Mutating a nanobody against the methyltransferase RlmCD

The target was the 23S rRNA (uracil-C(5))-methyltransferase RlmCD from the Terrabacteria group, possibly just one domain of it.

Target sequence: MARQGLRPDVVVLDPPRRGCAREALDAVIAMKAPRLVYVSCEPGTLARDLRYLAIRGYQVREVQPVDMFPWTHHVESIVLMTNSGLKGK

Starting nanobody: EVQLVESGGGLVQAGESLRLSCAASGSTDFLLLQGWYRQPPGKQREGVAAILIVGRAHYAESVKGRFAISKANAKNTVYLQMNSLRPEDTAVYYCKVRQIGSSYWGQGTQVTVSS

The predicted pose of the binder on its target:
Amino acid sequence: MARQGLRPDVVVLDPPRRGCAREALDAVIAMKAPRLVYVSCEPGTLARDLRYLAIRGYQVREVQPVDMFPWTHHVESIVLMTNSGLKGK
Amino acid sequence: EVQLVESGGGLVQAGESLRLSCAASGSTDFLLLQGWYRQPPGKQREGVAAILIVGRAHYAESVKGRFAISKANAKNTVYLQMNSLRPEDTAVYYCKVRQIGSSYWGQGTQVTVSS
């Protein structure tokens, strides 16, 4: 789980297959970053964690699978989420 | 806006090596994915290698063990080390970067591998 000491405009999450701990998601939400980037190798925990973040106002804007190699399975996805309430509306 | 300049292509013999570079300039914040594609003569463009913002690399099966992608964040440059080149690696190689909401391509650099 990637946690930095700054409060940037974007937070990057790169959890293991089991996804983020609840406490880590709560800490990320408390940072109030308007954008999150979630790098995932496991669809089940991605879906769980995105649902939790969605309840807290983060909306999925873009999903970029790493699919440049058409004869292989997707190994990872990069998900962009935004929280428009944190931009003052 | 991001501009990409590839370099390092050329003509080599089978079994030799080349190192491609892709220098990014402009608004280079937050590059989510940097990668290399190639277009062999008469074929569609295909993915070769990619490196994610978190540093993990992925490769096409046909180049695993022979090619290595790396990046130098301080220089906004991504590299493709191509070893044990084969005639079928002959292609125009393109650098691609992806930011939030946008993608950019380089102009391409020719790699020709003669037997």
């Amino acid at each position: 789980m990637a946690r930095q000491g700054l409060r940037p405009d974007v937070v990057v999450l790169d959890p293991p297959r089991r996804g983020c701990a609840r406490e880590a998601l709560d800490a990320v939400i408390a940072m109030k970053a308007p954008r999150l980037v979630y790098v995932s190798c496991e669809p089940g925990t991605l879906a769980r964690d995105l649902r939790y973040l969605a309840i807290r106002g983060y909306q999925v804007r873009e999903v970029q699978p790493v699919d440049m190699f058409p004869w292989t399975h997707h190994v990872e996805s990069i998900v962009l989420m935004t929280n428009s309430g944190l931009k003052g509306k | 806006e991001v501009q990409l300049v590839e370099s390092g292509g050329g003509l080599v013999q089978a079994g030799e090596s080349l190192r491609l570079s892709c220098a990014a300039s402009g608004s280079t914040d937050f590059l989510l994915l940097q990668g290399w594609y190639r277009q062999p003569p008469g074929k569609q463009r295909e993915g070769v290698a990619a490196i994610l913002i978190v540093g993990r690399a992925h490769y096409a099966e046909s180049v695993k063990g022979r090619f290595a992608i790396s990046k130098a964040n301080a220089k906004n440059t991504v590299y493709l080390q191509m070893n044990s080149l084969r005639p079928e690696d002959t292609a125009v190689y393109y650098c691609k970067v992806r930011q939030i909401g946008s993608s950019y391509w380089g102009q391409g650099t020719q790699v020709t591998v003669s037997s």

Residues are numbered sequentially along each chain, not by an antibody scheme. All structures and binding effects here came from computation, not measurement.

The nanobody started out lying across several target strands and neighbouring loops. In CDR1, Phe30, Leu32 and Leu33 covered the target's Val10, Val37, Ile78 and Val66. CDR2 reached the target's acidic Asp14 and Glu76, while framework Tyr37 and CDR2's Ala50 met its Met68. CDR3 lay against the target's Glu62, Gln64 and Leu80.

1. With lysine in place of Leu52 and tyrosine in place of Arg56, both in CDR2, the variant's predicted grip on the target was looser than before. Leu52 had rested on the target's Val66, and Arg56 had formed salt bridges with its Asp14 and Glu76. The variant could not be placed reliably, and either mutation might have been responsible.

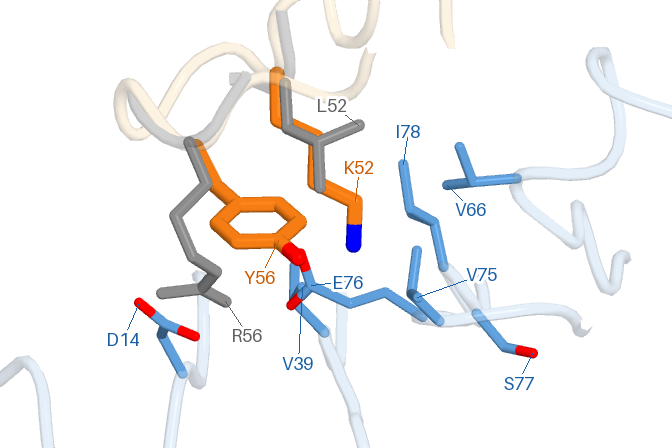
Lysine at 52 and tyrosine at 56, laid onto the earlier pose near target Val66, Asp14 and Glu76, with old side chains gray, new ones orange and target residues blue. Only one of the repeated predictions is pictured each time, with dashes for its possible hydrogen bonds; the text follows the consensus of the predictions, so the two can differ.

2. Given asparagine in place of Val54 in CDR2, the model expected diminished binding. Valine had nestled against the target's Asp14 and Val39, whereas the variant had no dependable pose. A polar amide was probably a poor partner for Val39.

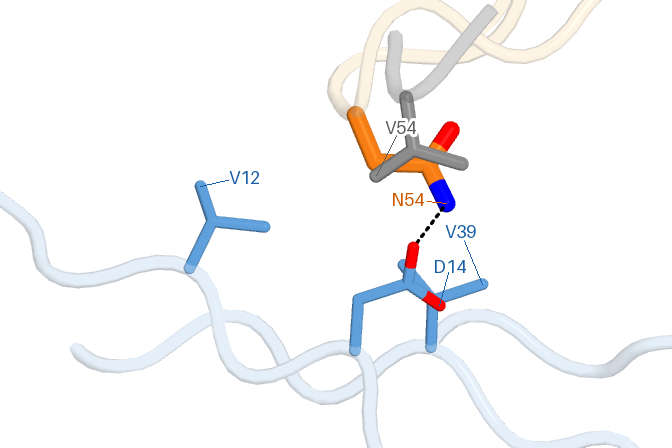
Asparagine in place of Val54, near target Asp14 and Val39.

3. With proline in place of Leu52, predicted binding went down sharply. No trustworthy pose emerged. Proline may have both shortened the reach toward the target's Val66 and distorted the CDR2 backbone.

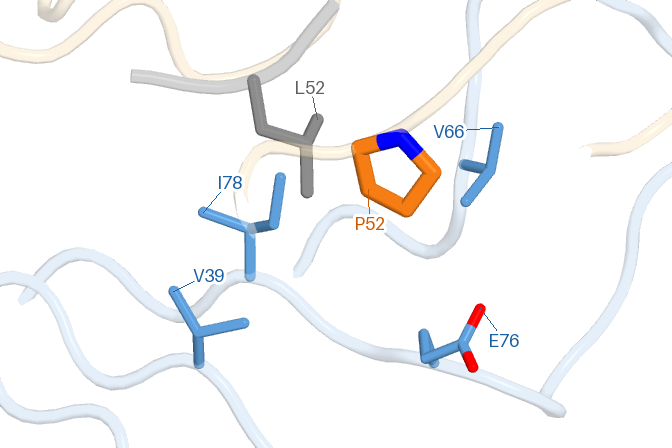
Proline in place of Leu52, near target Val66 and Glu76.

4. For asparagine in place of Arg56, the computed result was a large loss relative to the running best, still the starting design. The binding geometry became uncertain. Short and neutral, asparagine could not reproduce the salt bridges to the target's Asp14 and Glu76.

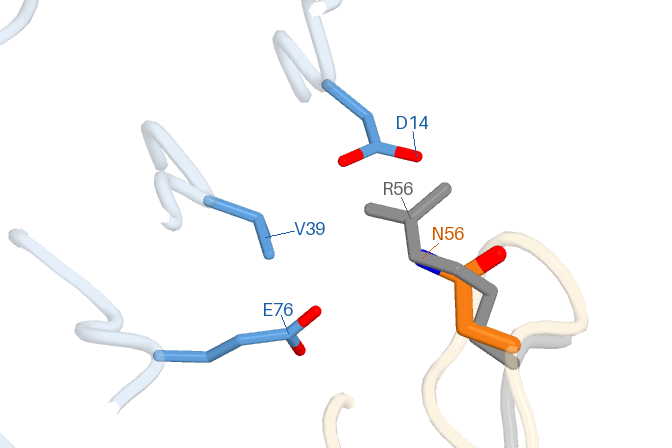
Asparagine in place of Arg56, near target Asp14 and Glu76.

5. Threonine in place of Val54 loosened the modelled grip. Threonine kept valine's contacts with the target's Asp14 and Val39, but the binder's Arg56 lost its close fit against Glu76. Since threonine is shaped like valine, with a hydroxyl for one methyl, this again suggested a preference for a nonpolar side chain.

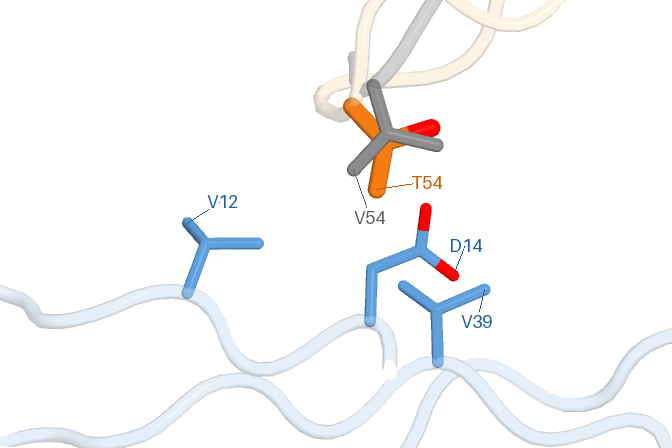
Threonine in place of Val54, near target Asp14 and Val39.

6. Given lysine in place of Arg56, the model expected greatly diminished binding. The positive charge remained, yet no reliable pose was found. Arginine's broad guanidinium group could probably span the target's Asp14 and Glu76 in a way lysine's single amino group could not.

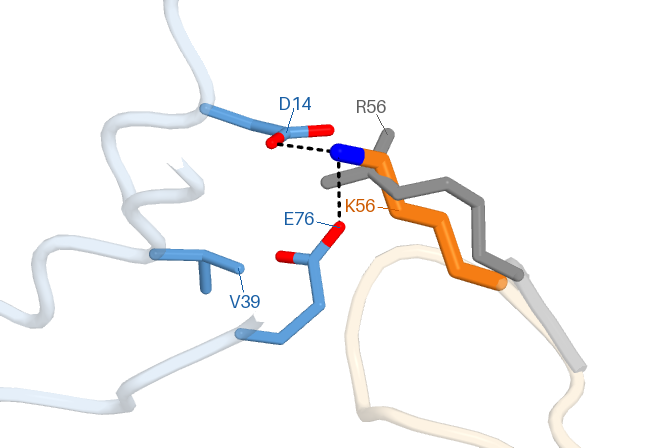
Lysine in place of Arg56, near target Asp14 and Glu76.

7. With leucine in place of Phe30 in CDR1, predicted binding went up. Phenylalanine had touched the target's Val10 and Val37; leucine touched Val10 and Arg35. The binder's Asp29 gained a salt bridge to Arg35, although its Arg98 lost the bridge to Glu62 and its close fit against Gln64. The smaller hydrophobic side chain perhaps let the loop settle nearer Arg35. This variant became the running best.

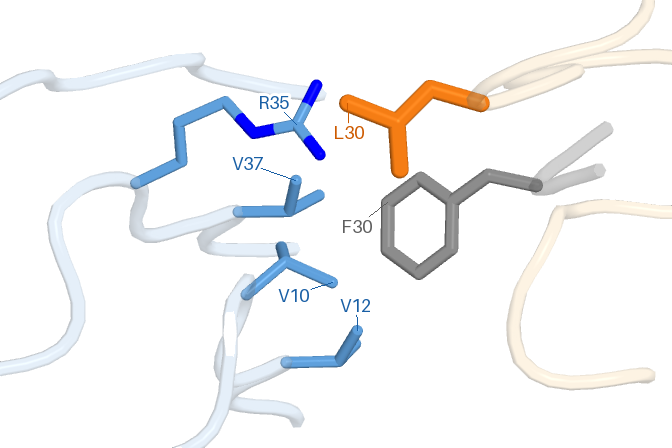
Leucine in place of Phe30, near target Val10, Arg35 and Val37.

8. For glutamate in place of Leu30, the computed result was a loss relative to the running best. Glutamate still met the target's Val10 but not Arg35, and the bridge from binder Asp29 disappeared. Arg98 regained its contacts in CDR3, apparently too little to offset a charge beside a hydrophobic patch. Leucine stayed.

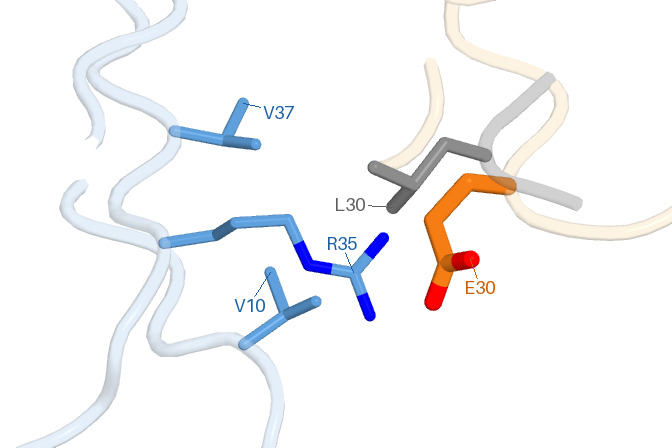
Glutamate in place of Leu30, near target Val10 and Arg35.

9. With glutamine in place of Leu32 in CDR1, the predicted grip was about as tight as before. Both side chains leaned on the target's Ile78, so glutamine's methylene groups may have sufficed for that contact. The mutation was not kept.

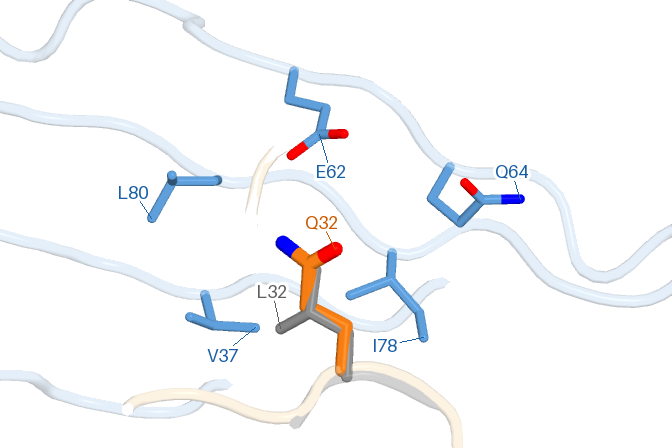
Glutamine in place of Leu32, near target Val37 and Ile78.

10. Given isoleucine in place of Leu33 in CDR1 and lysine in place of Arg98 in CDR3, the model expected improved binding. In the running best, Leu33 had only grazed the target's Val66, and Arg98 its Gln64. Isoleucine now met Gln64, Val66 and Ile78, while lysine formed a salt bridge with Glu62 and lay along Gln64, hydrogen-bonding to it. The binder's His58 lost its close fit against Glu76. Both mutations were carried forward, though their separate contributions were unknown.

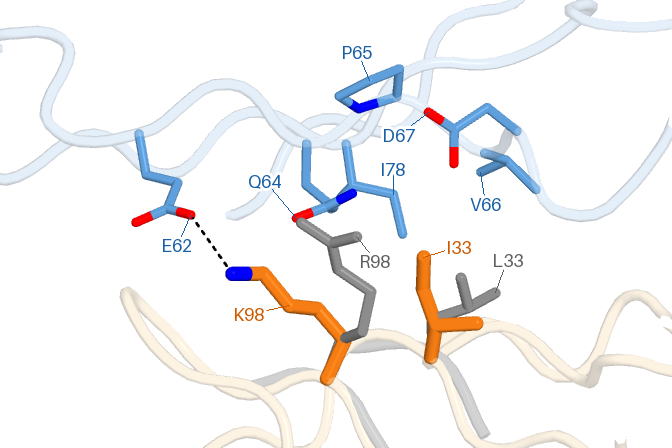
Isoleucine at 33 and lysine at 98, near target Glu62, Gln64, Val66 and Ile78.

11. With proline in place of Ile100 in CDR3, predicted binding rose. Proline sat against the target's Leu80 as isoleucine had, and the binder's Lys98 lost its hydrogen bond to Gln64, so the contacts did not explain the gain. Proline may have stiffened the loop in a useful shape. It joined the running best.

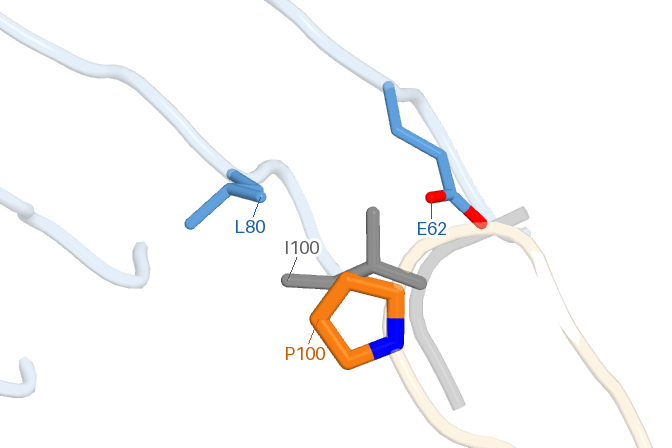
Proline in place of Ile100, near target Glu62 and Leu80.

12. For tryptophan in place of Tyr59 in CDR2, the computed result was rough parity with the running best. Either ring merely brushed the target's Phe69, suggesting a peripheral position. The binder's Leu30 picked up a contact with Val37, to no evident benefit, and tyrosine stayed.

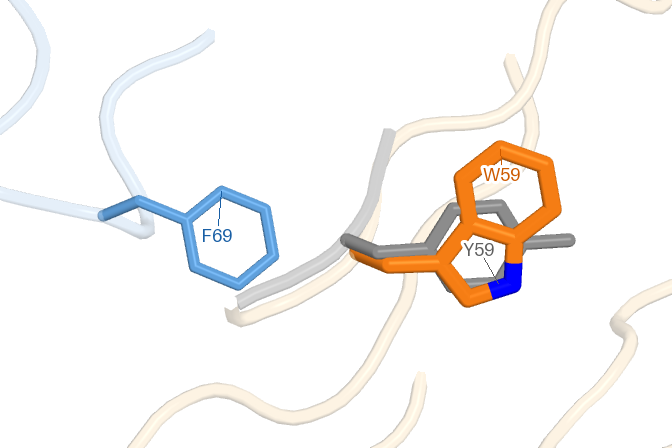
Tryptophan in place of Tyr59, near target Phe69.

13. Aspartate in place of Leu30 left the modelled grip looser than before. Aspartate formed salt bridges with the target's Arg7 and Arg35, but leucine's nonpolar contacts with Val10 and Arg35 vanished, as did the bridge from binder Asp29. New charge pairs seemed a poor trade for hydrophobic cover here.

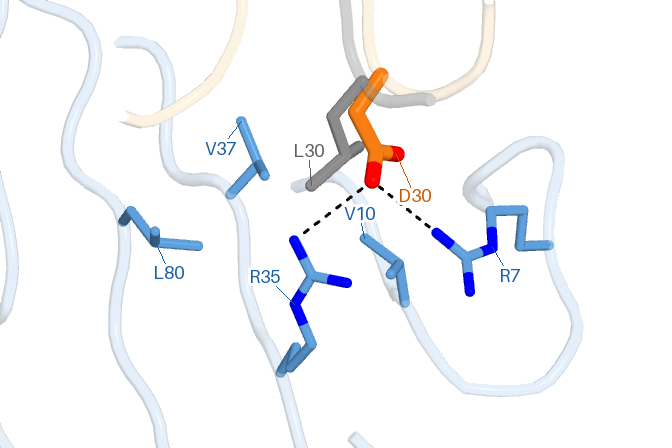
Aspartate in place of Leu30, near target Arg7, Val10 and Arg35.

14. Given glutamine in place of Arg56, the model expected diminished binding. The salt bridges to the target's Asp14 and Glu76 gave way to a faint touch on Glu76, and the binder's His58 lost its hydrogen bond to that residue. Arginine appeared to support its neighbour's contact as well as its own.

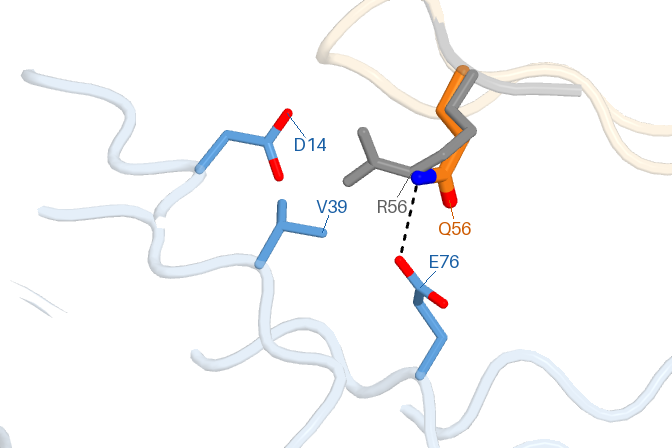
Glutamine in place of Arg56, near target Asp14 and Glu76.

15. With phenylalanine in place of both Leu30 and Lys98, predicted binding went down. Phe30 added the target's Val37 to leucine's contacts, but binder Asp29 lost its bridge to Arg35. Phe98 lay against Gln64 with no charge to pair with Glu62. Either lost salt bridge could have contributed.

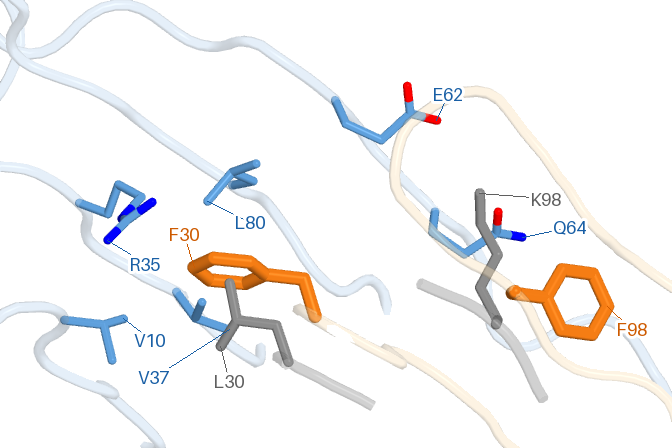
Phenylalanine at 30 and 98, near target Val10, Arg35, Val37, Glu62 and Gln64.

16. For histidine in place of Gly35 in CDR1, the computed result was about level with the running best. Glycine had made no lasting contact; histidine reached the target's Met68, while binder Leu30 slipped off Arg35. The two changes may have cancelled, and glycine stayed.

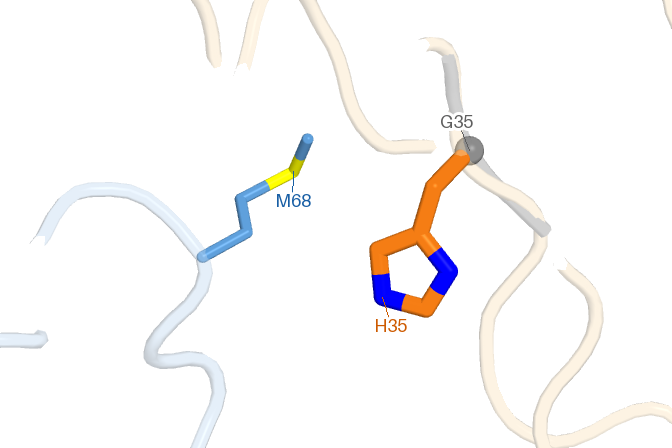
Histidine in place of Gly35, near target Met68.

17. With proline in place of Leu30 and phenylalanine in place of Ile33, the predicted grip was far looser. Proline scarcely reached the target's Val10 and Arg35. Phenylalanine added Gln64 to the Ile78 contact that isoleucine had retained. In CDR2, Leu52 gained a contact with the target's Glu76 and Val54 lost Val39. A reshaped CDR1 may have shifted the whole binder, but neither mutation could be singled out.

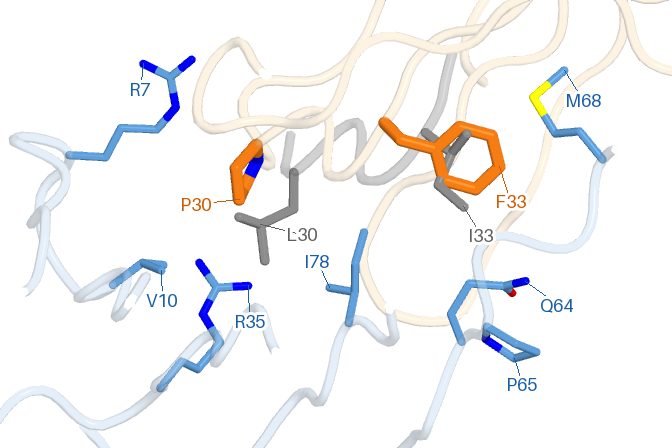
Proline at 30 and phenylalanine at 33, near target Val10, Arg35, Gln64 and Ile78.

The best design overall was variant 11, carrying Leu30, Ile33, Lys98 and Pro100. It had a confidently modelled interface and was predicted to bind far better than the starting nanobody.

Final sequence: EVQLVESGGGLVQAGESLRLSCAASGSTDLLLIQGWYRQPPGKQREGVAAILIVGRAHYAESVKGRFAISKANAKNTVYLQMNSLRPEDTAVYYCKVKQPGSSYWGQGTQVTVSS

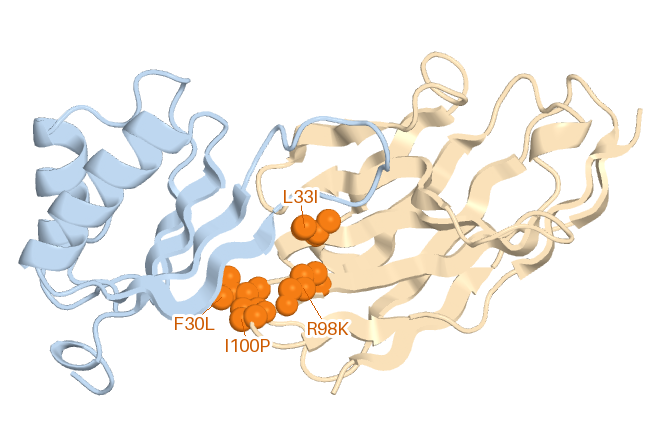
The final complex, with the target pale blue, the binder pale orange and side chains that differ from the start as orange spheres.

Against this target, the predictions favored arginine at binder position 56, bridging the target's Asp14 and Glu76, with His58 hydrogen-bonded alongside. Nearby, they favored nonpolar Leu52 and Val54 against the target's Val66 and Val39. In CDR1 they favored leucine at 30 over the target's Val10, with binder Asp29 pairing with Arg35. Isoleucine at 33 against the target's Ile78 and lysine at 98 against its Glu62 were favored as a pair, and proline suited position 100 beside its Leu80. The binder's Tyr37, Ala50 and Gly101 also held contacts but were never varied, while positions 32, 35 and 59 each tolerated the one substitution tried.

The predictions argued against replacing Arg56, even with lysine, and against polar residues at 54, proline at 52 and acids at 30. They also disfavored the double mutations that put phenylalanine at 33 or 98.